Nanobody recognition of a polymerase nucleotidyl transferase domain-containing protein

The target is a polymerase nucleotidyl transferase domain-containing protein from Candidatus Uhrbacteria.

Target sequence, possibly a single domain: MTRALLEQVRNLQIPLGSYVLFGSAPMGVRGMREIKGVDIVVIPEVFEDFKKKPDWVFEIKPNGSECLRQGSLEMFHGWWPGEWDVAKLIAEADLLEGLPFVRLEEVKRWKQMRNSDKDKVDLQLIASYQGL

Starting nanobody, numbered sequentially: QVQLQESGGGLVQAGGSLRLSCAASGSLSNVLLMGWYRQAPGKEREFVAAIFSTGITAYADSVKGRFTISRDNAKNTVYLQMNSLKPEDTAVYYCAVRKFTLSNAAYWGQGTQVTVSS

Predicted complex (target, then binder):
């Protein structure tokens, strides 16, 4: 499931330097758990380009965030909660299997801020991974 | 092996401008990005700007609208035009290169001092 989702992202052919994979994908590519979807954070120009495509559906999330959806893929031009420098996330991404992922340290920081029950489980998985 | 040489640092008054240059040499195949980081005394090194091999540029929020990164591919040189400088921009500025590899390792220059007086 995780591999098929990452292949869908690869097939989008978004240029390196214009996007980074956030959410749970940095955990999924490392085999920490399976993921159900991929969150793609892009520069504004890419977001506007994809907004024009008929197979990407524009949505406003309950928290007010703009999102584009294609099946299990979601695209954003920012991140929440907290203050996120998208340019920095992209420039410092971990390149794994030809795809750019937000660094685990930033995923950890994000989950600590959000601190949902699911985030607490994920934080335990991240702690176990770093300890080995 | 990549070697990086920064130049163009110095002392400037607030509101002034400087242009940093970084010449890269050595094994330059598969370069993903060239960029700039800075480190002020007592602080961690922070991202400033990058230019990717695709030509896409990225800037830290603190410098957007004031700094411009550009590249001369023929000279393997990247430039950072810094306008509207503030005392908070005072730091050692480091040039960095990342290659398209699975390593997080970057190649770094020795740094050039930028001092902005009030």
């Amino acid at each position: 499931m995780t591999r098929a989702l990452l292949e869908q992202v690869r097939n989008l052919q978004i240029p390196l330097g214009s996007y980074v994979l956030f959410g749970s994908a940095p955990m999924g590519v490392r085999g920490m758990r399976e993921i159900k979807g991929v969150d793609i954070v892009v520069i504004p120009e890419v977001f506007e380009d994809f907004k024009k495509k008929p197979d990407w559906v524009f949505e406003i999330k309950p928290n007010g965030s703009e999102c584009l959806r294609q099946g299990s893929l979601e695209m954003f031009h920012g991140w929440w909660p907290g203050e996120w420098d998208v340019a920095k996330l992209i420039a410092e991404a971990d390149l794994l299997e030809g795809l750019p992922f937000v660094r685990l340290e930033e995923v950890k920081r994000w989950k600590q801020m959000r601190n949902s029950d699911k985030d607490k489980v994920d934080l335990q998985l991240i702690a176990s991974y770093q300890g080995l | 092996q990549v070697q990086l040489q920064e130049s163009g640092g110095g002392l400037v008054q607030a509101g002034g401008s400087l242009r940093l240059s970084c010449a890269a040499s050595g094994s330059l195949s598969n370069v993903l990005l060239m960029g700039w980081y800075r480190q002020a005394p007592g602080k961690e090194r922070e991202f400033v700007a990058a230019i990717f091999s695709t030509g896409i540029t990225a800037y830290a929020d603190s410098v957007k609208g004031r700094f411009t990164i550009s590249r001369d591919n023929a000279k393997n040189t990247v430039y950072l035009q810094m306008n509207s400088l503030k005392p908070e921009d005072t730091a050692v500025y480091y040039c960095a290169v990342r290659k398209f590899t699975l390593s997080n390792a970057a190649y770094w220059g020795q740094g050039t001092q930028v001092t902005v007086s009030s």

All structures and effects on binding described here come from computation, not measurement.

1. The first variant combines the binder mutations Tyr59→Asn in CDR2 and Arg98→Tyr in CDR3. Tyr59 only grazes target Asp85 and Ala87, whereas Arg98 hydrogen-bonds to the backbone of target Ala91 and Ala93. Predicted affinity is lower than for the starting design, which remains the running best. The variant cannot be placed reliably on the target. Loss of the arginine's hydrogen bonds is a plausible cause, although the two mutations are not separated.

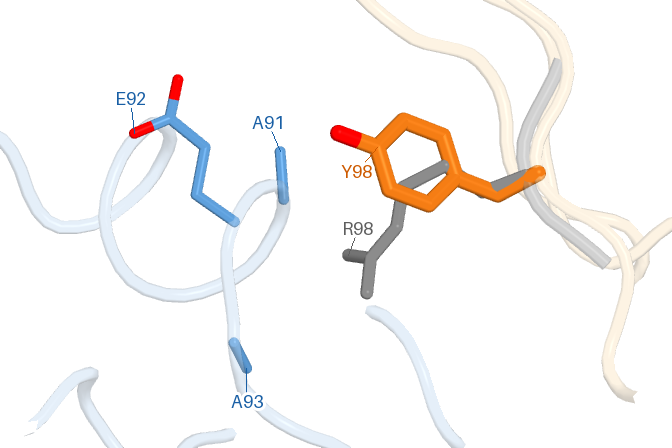
Arg98→Tyr overlaid on the earlier pose near target Ala91, Glu92 and Ala93, with the old side chain gray, the new one orange and target residues blue. Throughout, dashed lines are the polar contacts of just the one model drawn; some don't hold up in repeat predictions, and the text doesn't count them.

2. Arg98→Asn, made alone, replaces the same hydrogen-bond donor to target Ala91 and Ala93. The mutation is predicted to be deleterious, and no dependable binding geometry emerges. These target residues lie where a helix ends, a place where backbone carbonyls are often free to accept hydrogen bonds. Asparagine can donate them, but it is uncharged and probably too short.

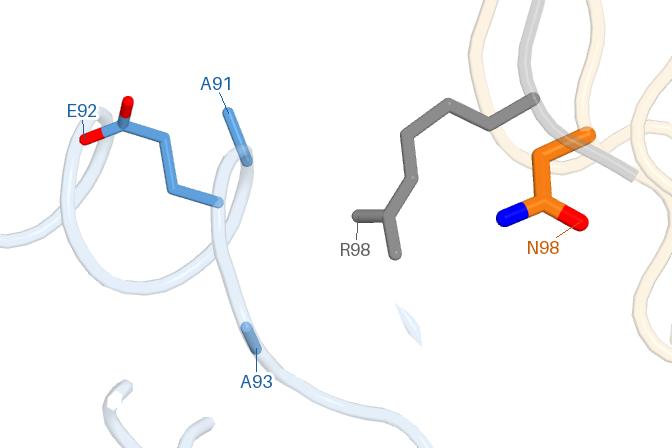
Arg98→Asn beside target Ala91, Glu92 and Ala93.

3. Leu102→Pro alters a CDR3 residue with no lasting target contact. The predicted effect is neutral, and the mutation is not kept. Proline also stays clear of the target, while binder Asn104 moves its hydrogen bond from target Asp94 to the backbone of Leu95, apparently an even exchange.

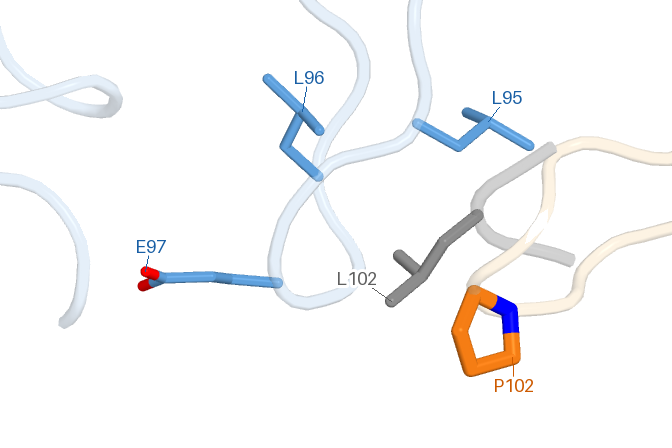
Leu102→Pro with target Leu95, Leu96 and Glu97.

4. Phe52→Leu and Ile56→Val shrink two hydrophobic side chains in CDR2. Phe52 rests against target Gly17, Ile90 and Ala91, and Ile56 against Pro15, Gly17 and Ser18. Together the mutations are expected to reduce affinity. The new contacts are uncertain, but smaller side chains may cover less of the backbone left accessible at target Gly17.

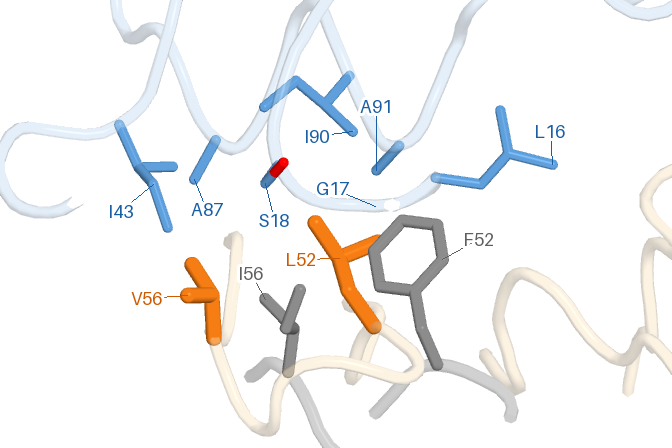
Phe52→Leu and Ile56→Val among target residues including Gly17, Ser18, Ile90 and Ala91.

5. Tyr59→Trp enlarges a binder ring that lightly brushes target Asp85 and Ala87. Predicted affinity is essentially unchanged, so the starting design stays. Tryptophan makes the same marginal contacts, suggesting that extra aromatic surface has little to engage here. Binder Asn104 again gives up target Asp94, this time both packing against Leu95 and bonding to its backbone.

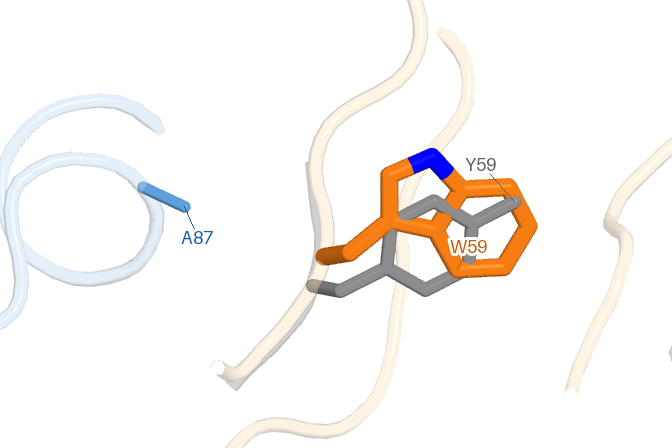
Tyr59→Trp next to target Ala87.

6. Thr54→Asn and Tyr59→Arg both fall in CDR2, where Thr54 hydrogen-bonds to the backbone of target Leu16 and Tyr59 skims Asp85 and Ala87. The pair is predicted to boost binding greatly, and this variant becomes the running best. Both new residues keep their predecessors' contacts, and binder Ile56 loses touch with target Ser18, so the contacts do not explain the gain. Asparagine may offer better hydrogen-bond geometry, or arginine may ease the repulsion between binder Asp61 and target Asp85. Neither mutation can be credited alone.

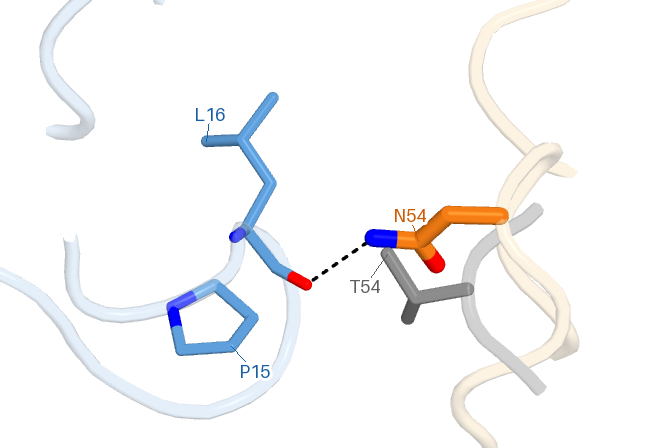
Thr54→Asn beside target Pro15 and Leu16.

7. Phe52→Asn and Asn54→Ile reverse the polarity of two CDR2 positions. In the running best, Phe52 lies against target Gly17 and Ile90, and Asn54 bonds to the Leu16 backbone. The predicted effect is strongly negative, with no well-defined complex. Either mutation could be responsible, since asparagine lacks the ring's broad surface and an isoleucine side chain cannot form hydrogen bonds.

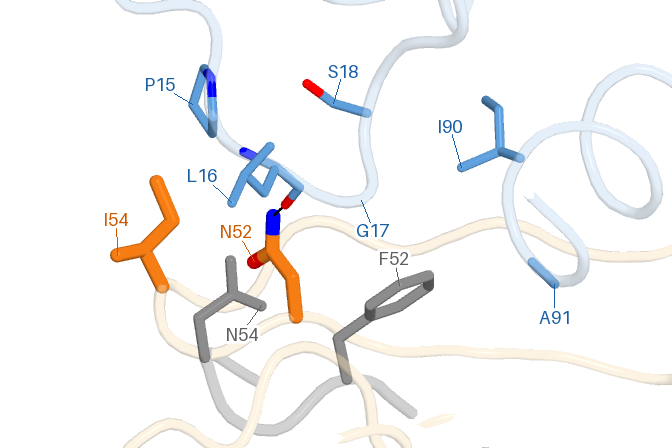
Phe52→Asn and Asn54→Ile with target Pro15 to Ser18, Ile90 and Ala91.

8. Asn54→Arg changes only the binder's hydrogen-bond partner for target Leu16. Predicted affinity is much lower. The binding mode is unresolved, but the result suggests that carrying a donor group is not enough. Threonine and asparagine are both compact, whereas arginine may be too long to fit against this target loop.

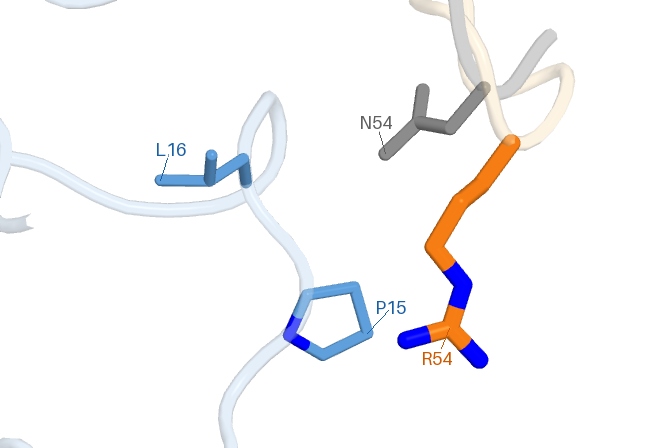
Asn54→Arg near target Pro15 and Leu16.

9. Phe100→Arg puts a charge in CDR3, in place of a ring that leans on target Leu95. The mutation is expected to enhance affinity substantially and is carried forward. Arginine still lies against Leu95, presumably through its aliphatic stem. No new salt bridge appears to account for the gain, although longer-range attraction to the acidic target stretch containing Asp94 and Glu97 may contribute.

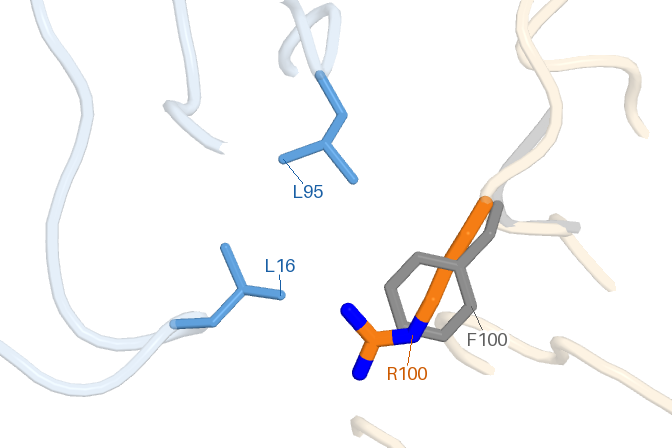
Phe100→Arg with target Leu16 and Leu95.

10. Phe52→Val and Arg59→Val introduce short, branched side chains into CDR2. Phe52 contacts target Gly17 and Ile90, while Arg59 sits at the fringe of Asp85 and Ala87. This variant is predicted to diminish binding sharply, and its placement is uncertain. Valine may be unable to span the space that the ring fills, and losing the positive charge near Asp85 could add to the cost.

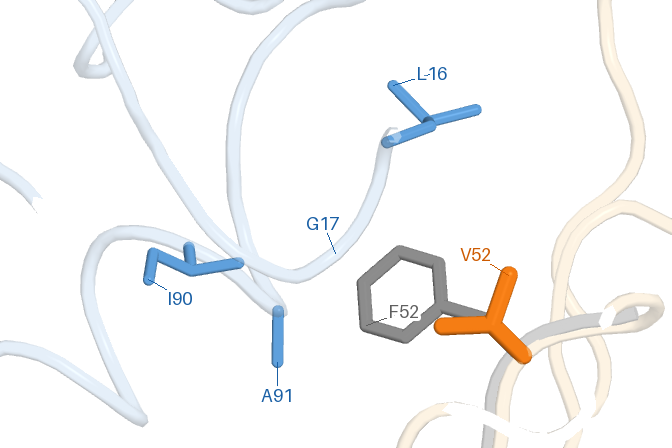
Phe52→Val overlaid on the earlier pose, with target Leu16, Gly17, Ile90 and Ala91.

11. Arg98→Pro replaces the binder side chain that bonds to the backbone of target Ala91 and Ala93. It is predicted to be highly deleterious. No reliable structure of the complex results, but proline cannot donate these hydrogen bonds and may also distort the base of CDR3.

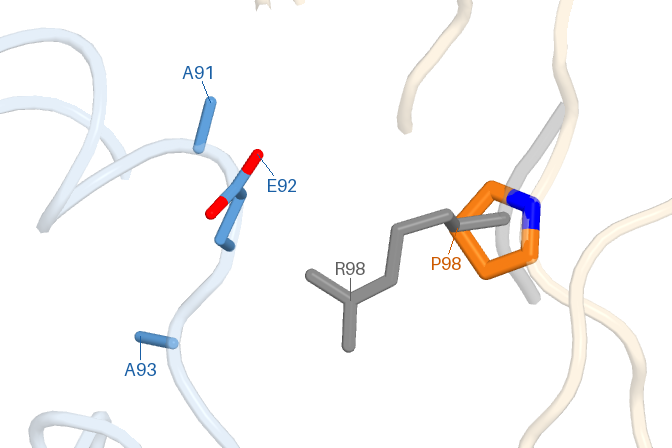
Arg98→Pro overlaid on the earlier pose, with target Ala91, Glu92 and Ala93.

12. Phe52→Tyr adds a hydroxyl to the binder ring facing target Gly17 and Ile90, and Asn104→Leu changes a CDR3 residue now only loosely touching target Asp94 and Leu95. Predicted affinity is far lower, and the new contacts cannot be assigned. The hydroxyl might be crowded or buried without a partner, but a penalty from the leucine cannot be excluded.

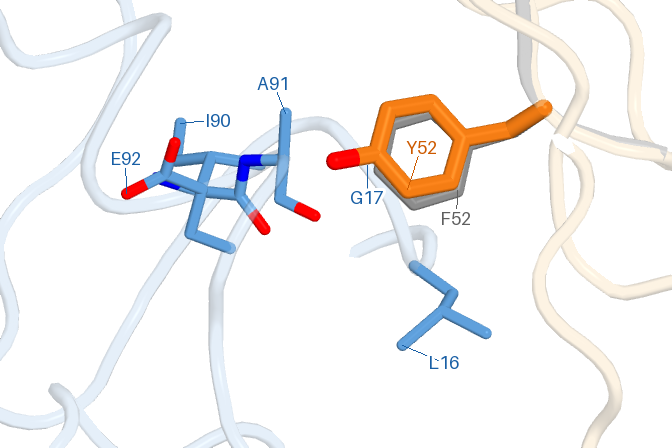
Phe52→Tyr overlaid on the earlier pose, with target Leu16, Gly17 and Ile90 to Glu92.

13. Ala58→Leu in CDR2 accompanies Leu102→Asp in CDR3. Ala58 touches only target Ala87, and Leu102 has no persistent partner. The combination is predicted to be beneficial and becomes the running best. Leu58 retains Ala87 and reaches Ile90 and Ala91 on the next turn of the target helix, while Asp102 remains unengaged. Fuller hydrophobic coverage of the helix is the likelier explanation, though no variant isolates it.

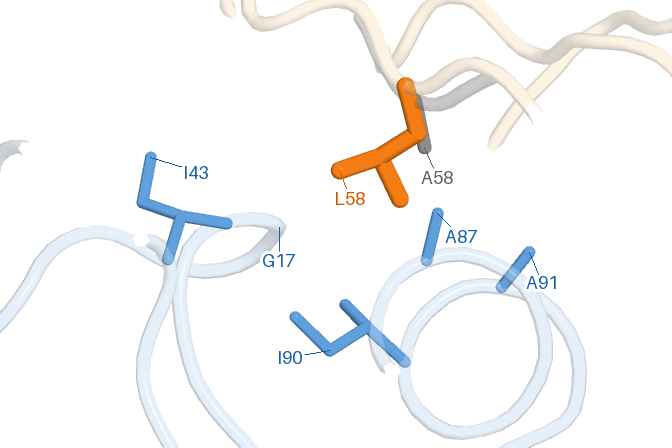
Ala58→Leu among target Gly17, Ile43, Ala87, Ile90 and Ala91.

14. Phe52→Gln is paired with the reversion Arg59→Tyr. Binder Phe52 now rests on target Gly17 alone, and Arg59 grazes Asp85 and Ala87. The mutations are expected to reduce affinity markedly. Gln52 stays against Gly17 and adds a hydrogen bond to its backbone, while Tyr59 remains peripheral. Packing is lost between binder Ile56 and target Pro15, and between binder Asp61 and target Asp85. The new bond apparently cannot repay the combined loss of ring, charge and neighboring contacts.

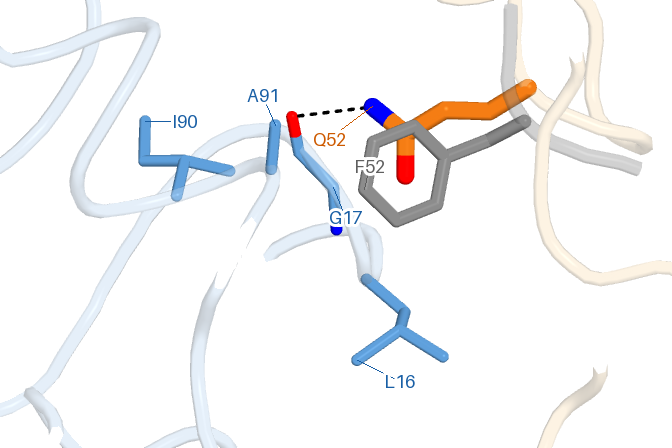
Phe52→Gln with target Leu16, Gly17, Ile90 and Ala91.

15. Leu58→His and Asn104→Ile change, respectively, the binder residue covering target Ala87, Ile90 and Ala91 and one that now just reaches target Arg103. The predicted effect is negative. His58 bonds to the target Gly17 backbone and keeps Ala87 and Ile90, but cedes Ala91 to binder Phe52. Ile104 settles against Arg103, and binder Ile56 loses target Pro15. Burying a polar imidazole may cost more than its hydrogen bond returns, although Ile104 could share the responsibility.

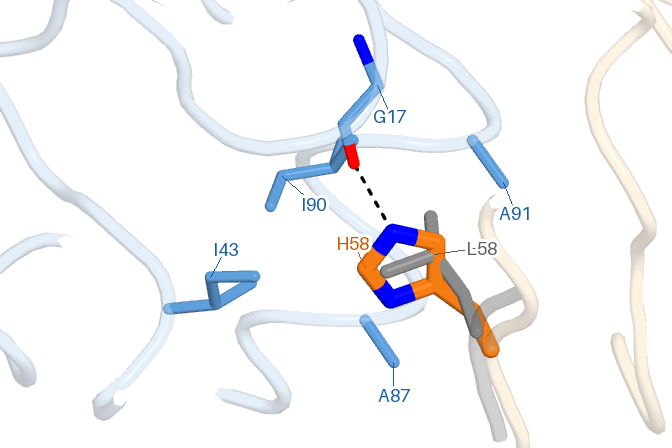
Leu58→His among target Gly17, Ile43, Ala87, Ile90 and Ala91.

16. Arg100→Lys conserves the charge of a CDR3 residue that at this stage lightly contacts target Leu16 and Leu95. The mutation is predicted to be neutral, and arginine is retained. Lysine packs against Leu95, and binder Arg98 gains contact with target Glu92. A flexible, positive side chain seems to matter more at position 100 than the particular charged group.

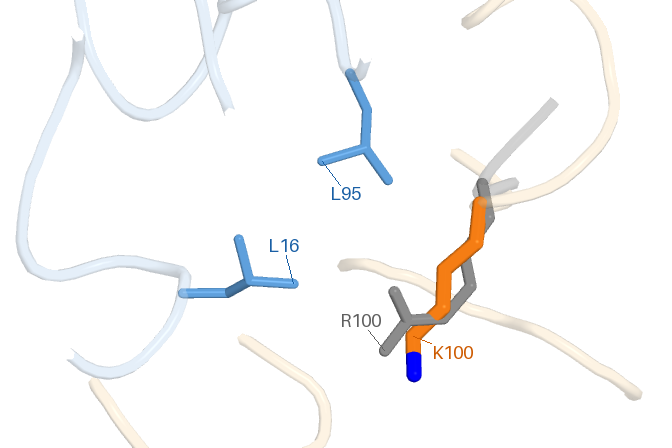
Arg100→Lys beside target Leu16 and Leu95.

The best design overall is variant 13, which carries Thr54→Asn, Ala58→Leu, Tyr59→Arg, Phe100→Arg and Leu102→Asp. Its predicted affinity is far higher than that of the starting nanobody, and its interface is modelled with confidence.

Final sequence: QVQLQESGGGLVQAGGSLRLSCAASGSLSNVLLMGWYRQAPGKEREFVAAIFSNGITLRADSVKGRFTISRDNAKNTVYLQMNSLKPEDTAVYYCAVRKRTDSNAAYWGQGTQVTVSS

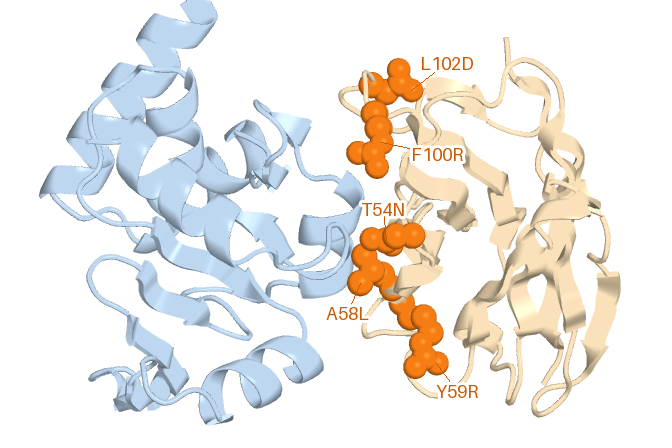
The final complex, with the target pale blue, the binder pale orange and the side chains that differ from the start as orange spheres.

The predictions favor a binder that hydrogen-bonds to the target's backbone at two sites and covers the nonpolar surface between them. Binder Arg98 supplies a long, charged donor to target Ala91 and Ala93, while position 54 suits a compact polar residue such as asparagine, directed at target Leu16. Between them, the preferred binder residues are Phe52 and Ile56 over the target's Gly17 loop, and Leu58 against its helix. Every variant lacking Phe52 has lower predicted affinity, although each also carries a second mutation. Binder Leu32, Leu33 and Phe47 add packing, and Tyr37 and Asp61 bond to target Glu92 and Asp85 respectively, but these positions are untested.

At the binder's periphery, the predictions favor arginine or lysine at 100 and possibly arginine at 59, while position 102 appears tolerant. They disfavor replacing Arg98, placing a long side chain at 54 and, on the evidence of paired mutations, making the hydrophobic center smaller or more polar, even when that adds a hydrogen bond.